Interviewer: The target is a type II toxin-antitoxin system HicB family antitoxin from Chitinophagaceae, possibly one domain of it: MTTEKFQLTGIFVQDPDSKGFTAFFAQLPNIIAEGDTEEDATINLIHTVQAVFEHQKDVQVKSFTPDKNIITKPFNLSFA

The starting nanobody, numbered sequentially along its chain, is: EVQLVESGGGLVQAGGSLRLSCVASGIVKDMKLMAWYRQPPGNERDWVATIKKGTTVYADSVKGRFTVSRDNAKNTLYLQMNSLEPEDTATYYCWDHGNQIWGQGTLVTVSS

Modelled complex:
């Protein structure tokens, strides 16, 4: 099986008061999520990344008006 | 507007130590979750360490050699780097998740 994977490193920081976790990918530090367990924080982080990408896709496209010097193409990315 | 300014970088021989500072200025809101990153010459910016309140976590490559601490009264994040190796040569940046801002970086060069 040929795999072309985009490896991300998850960072989990436990809050000493609540004992919950704050999570982010080292490669995407601007996106954070929280959960009561590492598993919950992971699920929430993945959902947050998906939501950010959906929002950024819409904002970036709206910022560009196609003309002879600007080409837009749709891409679909999947992370297994 | 918030600014982060790193300092303390320089040239050091292998086995030596440096202490980096990251000072926040301006109207600073919640700096609960902060990190150190480094960018080796010609490479991508890599995660080094993160601190949230009293919890610190480190990349495997720096565990036991680097220590993050902070002084909330001075809005300053520190990185104590001991037992430096040539592979630690990089521009070091602080990152504040809350304010979503990077510092400008401080260069650390470790000679063999």
């Amino acid at each position: 099986m040929t795999t072309e994977k985009f490896q991300l490193t998850g960072i989990f920081v436990q809050d000493p008061d609540s004992k919950g976790f704050t999570a982010f990918f080292a490669q995407l530090p601007n996106i954070i999520a929280e959960g009561d367990t590492e598993e919950d924080a992971t699920i929430n982080l993945i959902h947050t990344v998906q939501a950010v990408f959906e929002h950024q896709k819409d904002v970036q496209v709206k910022s560009f008006t196609p003309d002879k010097n600007i080409i837009t193409k749709p891409f679909n990315l999947s992370f297994a | 507007e918030v600014q982060l300014v790193e300092s303390g970088g320089g040239l050091v021989q292998a086995g030596g130590s440096l202490r980096l500072s990251c000072v926040a200025s301006g109207i600073v809101k919640d700096m609960k979750l902060m990190a150190w990153y480094r960018q080796p010459p010609g490479n991508e910016r890599d995660w080094v360490a993160t601190i949230k309140k009293g919890t610190t976590v480190y990349a495997d490559s720096v565990k036991g050699r680097f220590t993050v601490s902070r002084d909330n009264a001075k809005n300053t994040l520190y990185l104590q780097m001991n037992s430096l190796e040539p592979e630690d040569t990089a521009t070091y940046y602080c990152w504040d998740h809350g304010n979503q801002i990077w510092g400008q970086g401080t260069l650390v060069t470790v000679s063999s």

Designer: All structures and outcomes here are computed, not measured.

Interviewer: Take V57F in the binder's CDR2, where the valine has no reliably modelled contacts. Is this variant predicted to bind more or less avidly than the starting design, our incumbent?

Designer: Less avidly, by prediction. Neither design settles into a credible pose, so contacts cannot explain why the larger, aromatic side chain does worse.

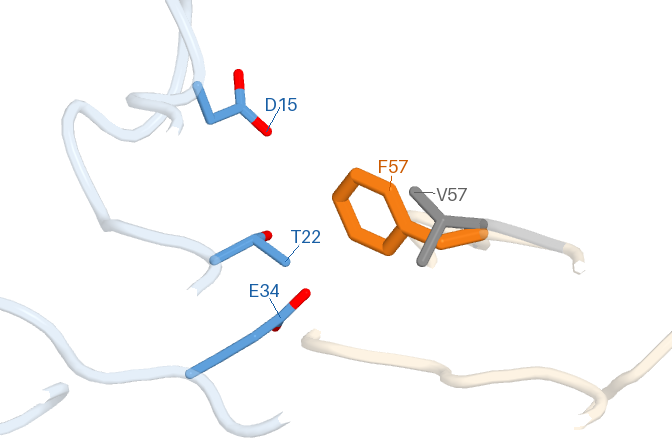
V57F near target D15, T22 and E34, with the old binder laid onto the new pose; in close-ups, old side chains are gray, new ones orange and target residues blue. These views use one predicted model apiece and draw its polar contacts as dashes; the text goes by what most predictions agree on, which may be fewer bonds.

Interviewer: Could L33F in CDR1 with H97K in CDR3 cost the binder some of its predicted grip? Neither old residue has a known partner.

Designer: Yes, the predicted grip loosens. Adding a ring at 33 and a positive charge at 97 leaves the pose uncertain, and neither can be blamed individually.

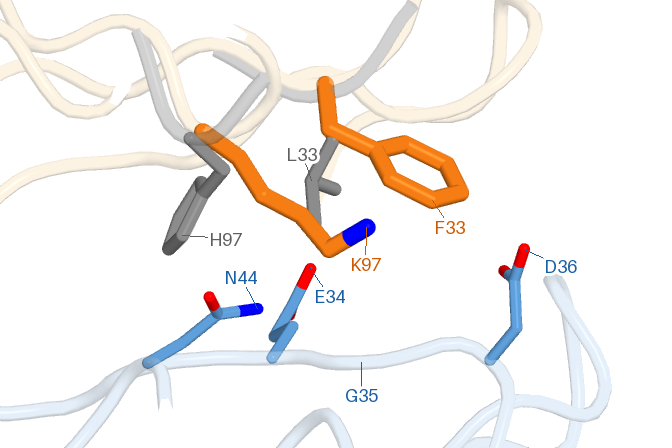
H97K and L33F near target E34, G35, D36 and N44, with the old binder laid onto the new pose.

Interviewer: T55 in CDR2 has no established contacts either. Is weaker binding expected from T55D?

Designer: Yes, weaker binding is predicted. The negative charge may be unwelcome, but without a dependable pose that is only a guess.

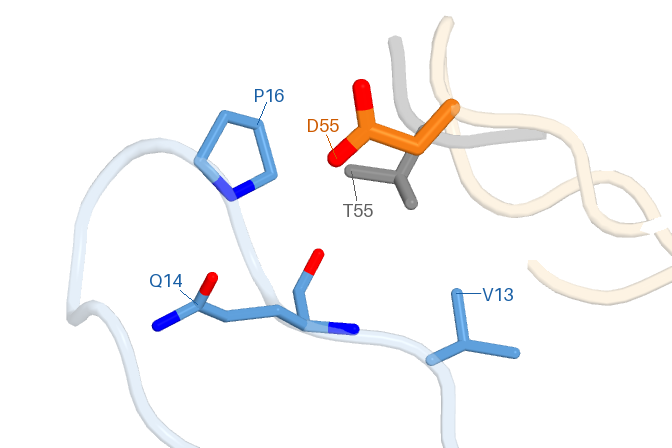
T55D with target V13, Q14 and P16.

Interviewer: Assume L33G, K52A and H97L are introduced, one in each CDR, all at positions without defined contacts. Is binding predicted to drop?

Designer: Yes, it is predicted to drop. The variant trims two side chains and makes the third aliphatic, but no clear interface emerges to show which change matters.

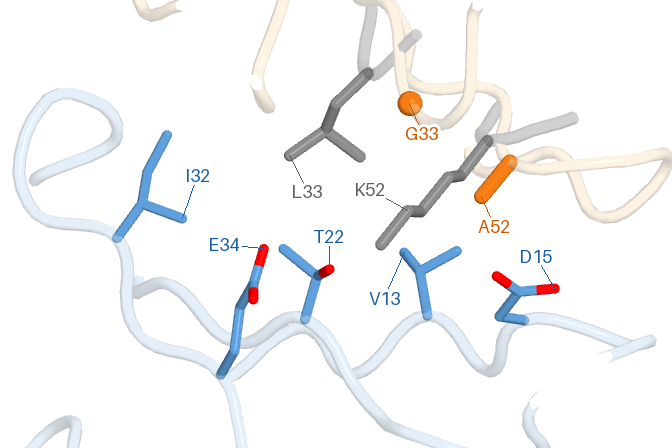
K52A and L33G with target V13, D15, T22, I32 and E34.

Interviewer: What about L33F, V57I and, in CDR3, Q100M? None of the old residues can be placed against the target. Is the variant predicted to be more or less avid than the incumbent?

Designer: About equally avid, by prediction. Extra hydrophobic bulk at these positions does not resolve the pose, and the starting design stays.

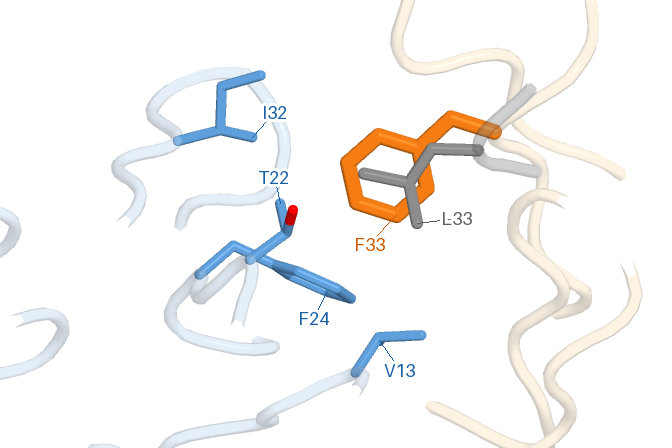
L33F with target V13, T22, F24 and I32.

Interviewer: Could T55L, H97I and Q100S, again replacing residues without clear partners, loosen the modelled grip?

Designer: Yes, it loosens in the model. With aliphatic side chains at 55 and 97 and a small polar one at 100, the binder's placement is still doubtful, so I have no structural explanation.

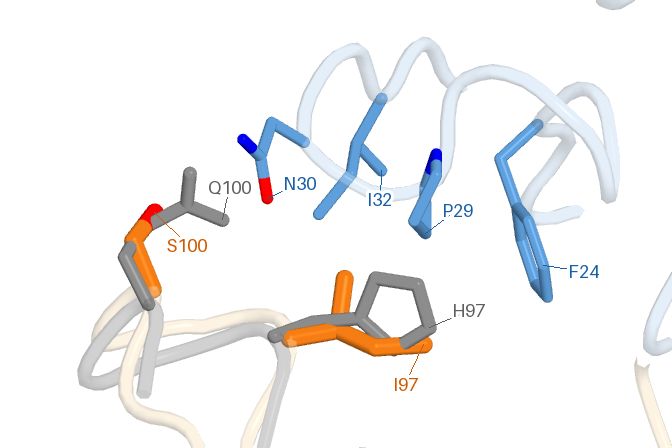
H97I and Q100S with target F24, P29, N30 and I32.

Interviewer: K52, T55 and H97 still lack defined contacts. Is the K52V, T55N and H97F variant expected to bind less well?

Designer: No, better binding is predicted, and it becomes the incumbent. A credible pose appears. In CDR2, V52 rests against target V13 and D15, while N55 hydrogen-bonds to the backbone of target Q14 and lies against P16. In CDR3, F97 nestles against target F24, P29 and I32.

The likely logic is two anchors: a nonpolar side chain and a hydrogen bond along a target strand, and a phenyl ring on a hydrophobic patch. The three replacements arrive together, so they share the credit.

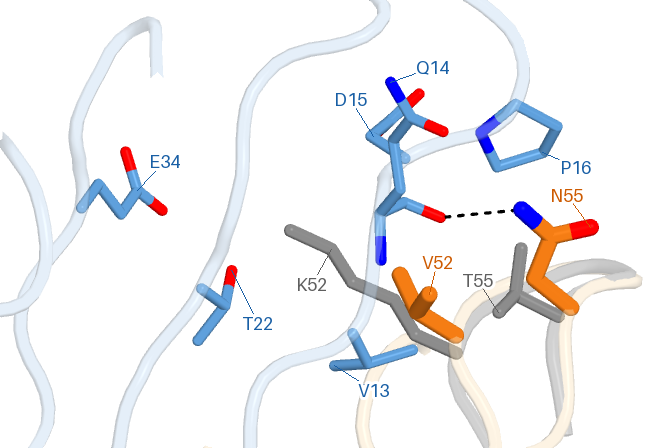
K52V and T55N with target V13, Q14, D15, P16, T22 and E34.

Interviewer: Assume N55W and F97W are introduced, replacing the hydrogen-bond partner of target Q14 and the ring on target F24, P29 and I32. Is binding predicted to drop?

Designer: Yes, steeply, and the pose becomes unreliable. Tryptophan may be unable to reproduce asparagine's compact hydrogen bond, or be too large for the phenylalanine's site, or both.

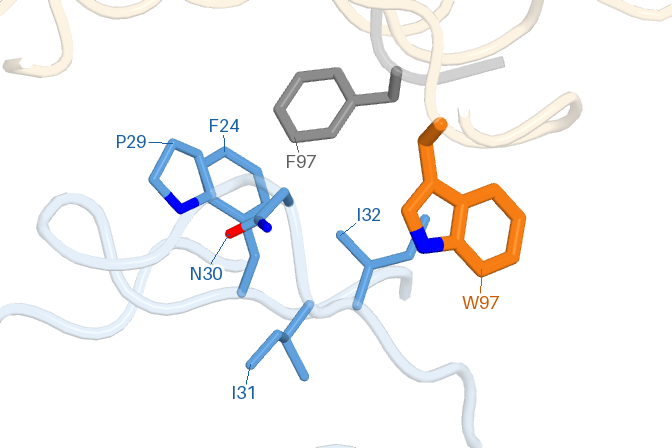
F97W with target F24, P29, N30, I31 and I32.

Interviewer: Now pair F97W with N55L, replacing the same two residues with the same contacts. Is that predicted to be more or less avid?

Designer: Far less avid in the prediction, again without a settled pose. Leucine is close to asparagine in size, but its side chain cannot hydrogen-bond. F97W is common to both variants and so is suspect, though neither isolates it.

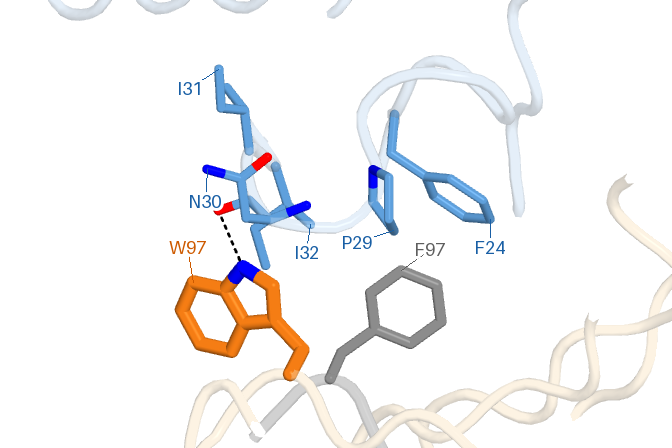
F97W, from the variant with N55L, beside target F24, P29, N30, I31 and I32.

Interviewer: Binder V28 in CDR1 makes no consistent target contact, and V52 touches target V13 and D15. Could V28I with V52I cost some of the predicted grip?

Designer: No, the modelled grip tightens, and both replacements carry forward. I28 still has no steady partner, and I52 keeps the same two. Its extra carbon may fill the space beside target V13 more fully, but an indirect contribution from I28 cannot be excluded.

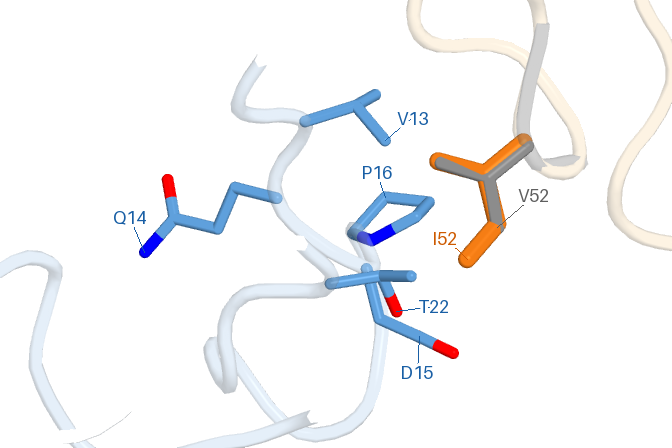
V52I with target V13, Q14, D15, P16 and T22.

Interviewer: Binder V57 only grazes target I11 and F12. Would weaker binding be expected from V57A?

Designer: Yes, much weaker binding is expected. A57 brushes target I11 and V13, while binder L33 gains contact with target I32, and binder T50 with target V13. Those contacts hardly explain so large a loss. Perhaps valine supports the shape of CDR2 or the way it sits on the target.

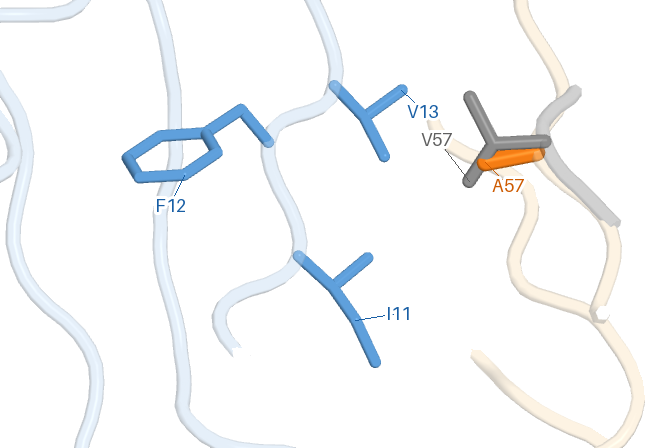
V57A with target I11, F12 and V13.

Interviewer: In CDR2, T50 leans on target F24. K53 lies along target D15, P16 and D17, forming salt bridges with both aspartates. Assume T50M and K53N are introduced. Is binding predicted to drop?

Designer: Yes, sharply, and no convincing pose remains. Neutral asparagine cannot form those salt bridges, and the longer methionine may crowd target F24. Either could account for it.

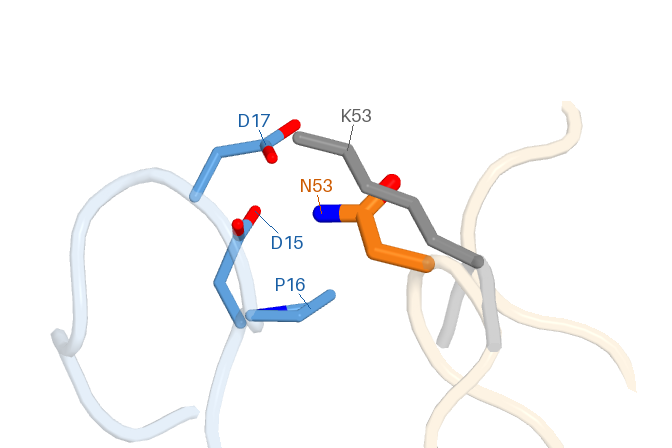
K53N with target D15, P16 and D17, the variant laid onto the earlier design's pose.

Interviewer: Next come N55T, F97H and Q100R. N55 engages target Q14 and P16, F97 covers the hydrophobic patch, and Q100 touches target N30. Is this variant modelled as more or less avid than the incumbent?

Designer: Much less avid, by prediction, and the pose is lost. Positions 55 and 97 revert to their starting residues, which suggests that a hydrophobic residue at 52 is not enough by itself. The new charge at 100 clouds that inference.

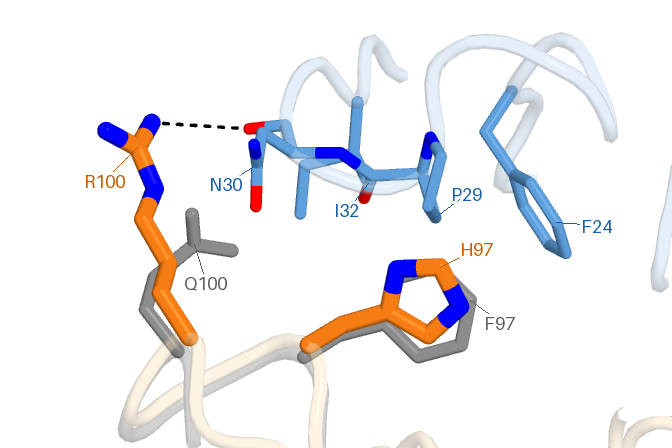
F97H and Q100R with target F24, P29, N30 and I32.

Interviewer: Could I52T with F97A cost some of the computed grip? I52 meets target V13 and D15, and F97 meets target F24, P29 and I32.

Designer: Yes, the computed grip loosens greatly, leaving no trustworthy pose. Threonine brings a hydroxyl to a nonpolar contact, and alanine removes the ring. Both anchors probably suffer, in unknown proportions.

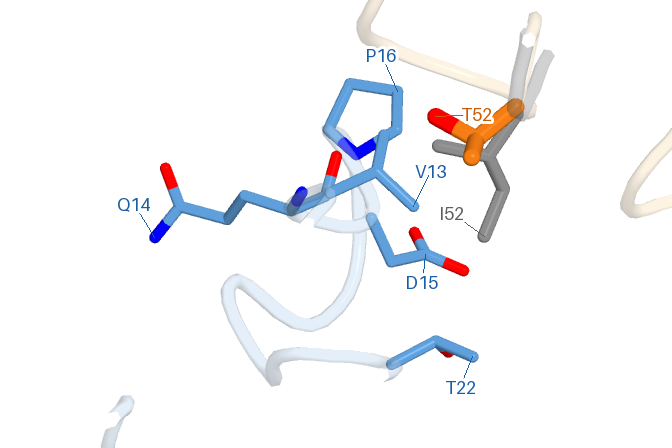
I52T with target V13, Q14, D15, P16 and T22, the variant laid onto the earlier design's pose.

Interviewer: Is weaker binding expected from I52L alone, at that same contact with target V13 and D15?

Designer: No, better binding is expected, making this the incumbent. L52 keeps both partners, and binder L33 now reaches target I32. Binder K53 stops packing against target D17 but retains the salt bridge. Leucine and isoleucine are isomers, so shape is the likely reason: branching farther from the backbone may let the binder seat more comfortably.

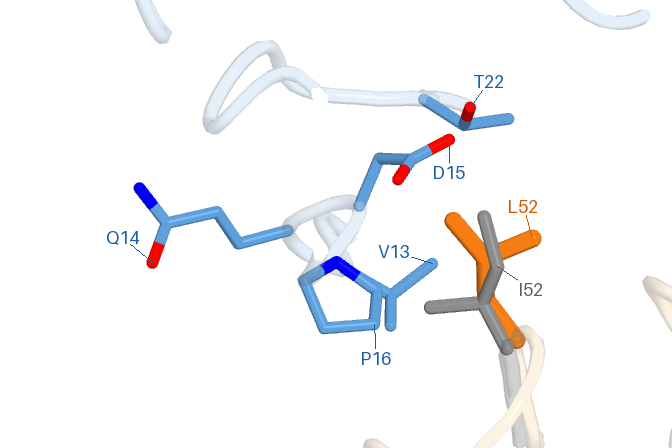
I52L with target V13, Q14, D15, P16 and T22.

Interviewer: In this incumbent, binder V57 rests on target V13. Assume V57L is introduced. Is binding predicted to drop?

Designer: Yes, it is predicted to drop. L57 still touches target V13, but binder L33 loses target I32. The longer side chain may nudge the binder out of position. Since alanine and phenylalanine also fare worse in earlier backgrounds, valine's size seems well suited here.

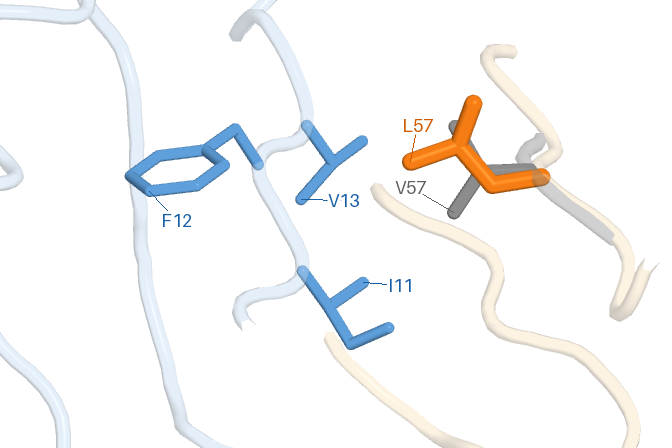
V57L with target I11, F12 and V13.

Interviewer: And L52G, removing the side chain that lies on target V13 and D15? Is it predicted to be more or less avid?

Designer: Far less avid in the model. G52 scarcely reaches target V13. Binder L33 and T50 pick up contact with that valine, but L33 loses target I32, and binder K53 loses both its packing and its salt bridge with target D15. This single replacement suggests that leucine both covers V13 and helps position the neighbouring lysine. Glycine's flexibility may add to the cost.

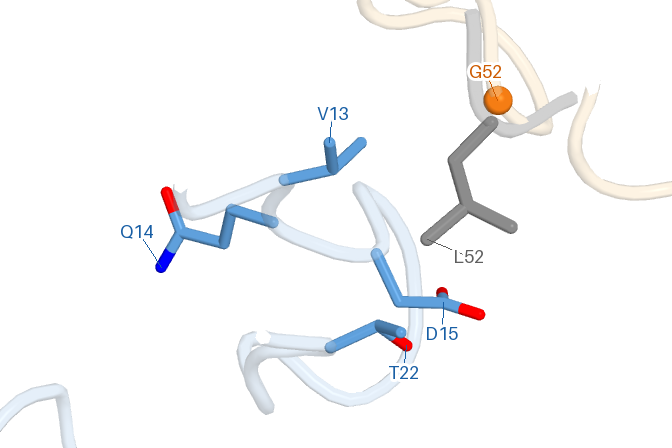
L52G with target V13, Q14, D15 and T22.

Interviewer: Could T50E with L52T loosen the modelled grip? T50 contacts target F24, and L52 contacts target V13 and D15.

Designer: Yes, the predicted grip loosens severely, and the pose is no longer dependable. Glutamate would put a charge against an aromatic ring, and threonine would offer less nonpolar surface. Both are plausible causes, and these variants never test either alone.

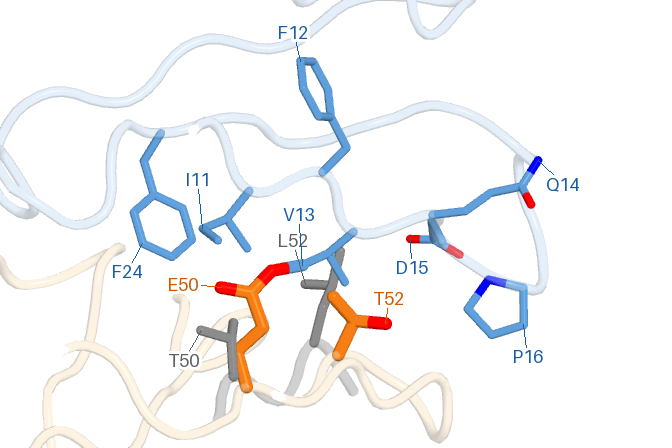
L52T and T50E with target I11, F12, V13, Q14, D15, P16 and F24.

Interviewer: Which design is best overall?

Designer: The one carrying V28I, K52L, T55N and H97F. It is predicted to bind far better than the start, with a confidently modelled interface. Its sequence is: EVQLVESGGGLVQAGGSLRLSCVASGIIKDMKLMAWYRQPPGNERDWVATILKGNTVYADSVKGRFTVSRDNAKNTLYLQMNSLEPEDTATYYCWDFGNQIWGQGTLVTVSS

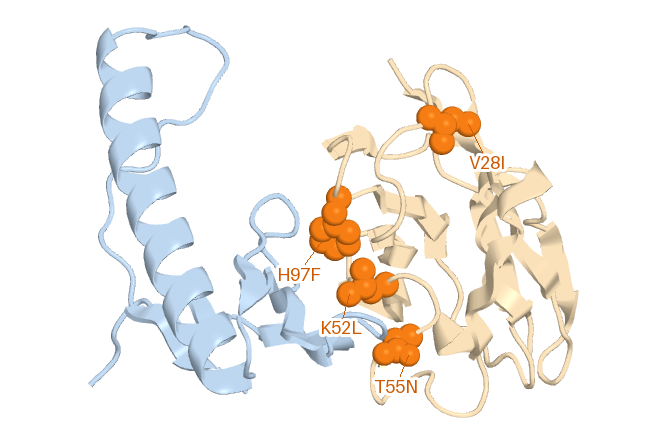
The whole final complex, with the target pale blue, the binder pale orange and side chains that differ from the start as orange spheres.

Interviewer: What does this target want from a binder?

Designer: The predictions favor holding two neighbouring surfaces. Along the target's V13 to D17 stretch, they favor a branched hydrophobic side chain at binder position 52, with leucine the best tried, and valine at 57, both against V13. Asparagine at 55 supplies a hydrogen bond to the Q14 backbone, and lysine at 53 supplies a positive charge for D15 and D17.

On the target's F24, P29 and I32 patch, they favor phenylalanine at binder position 97, flanked by the compact T50 on F24 and the hydrophobic L33 on I32. Binder W95 and Q100 meet target N30. Framework aromatics contribute too, though no variant tests them: binder W47 covers target I11, F24 and A26, binder Y37 hydrogen-bonds to the A26 backbone, and Y37 and W102 join W95 against target P29.

The clearest things to avoid are glycine at 52 and alanine or leucine at 57, along with V57F and T55D in the starting background. On the less certain evidence of combined replacements, the predictions also disfavor threonine at 52, a long or charged residue at 50, losing the charge at 53 or the amide at 55, and exchanging the phenyl ring at 97 for something smaller, larger or more polar.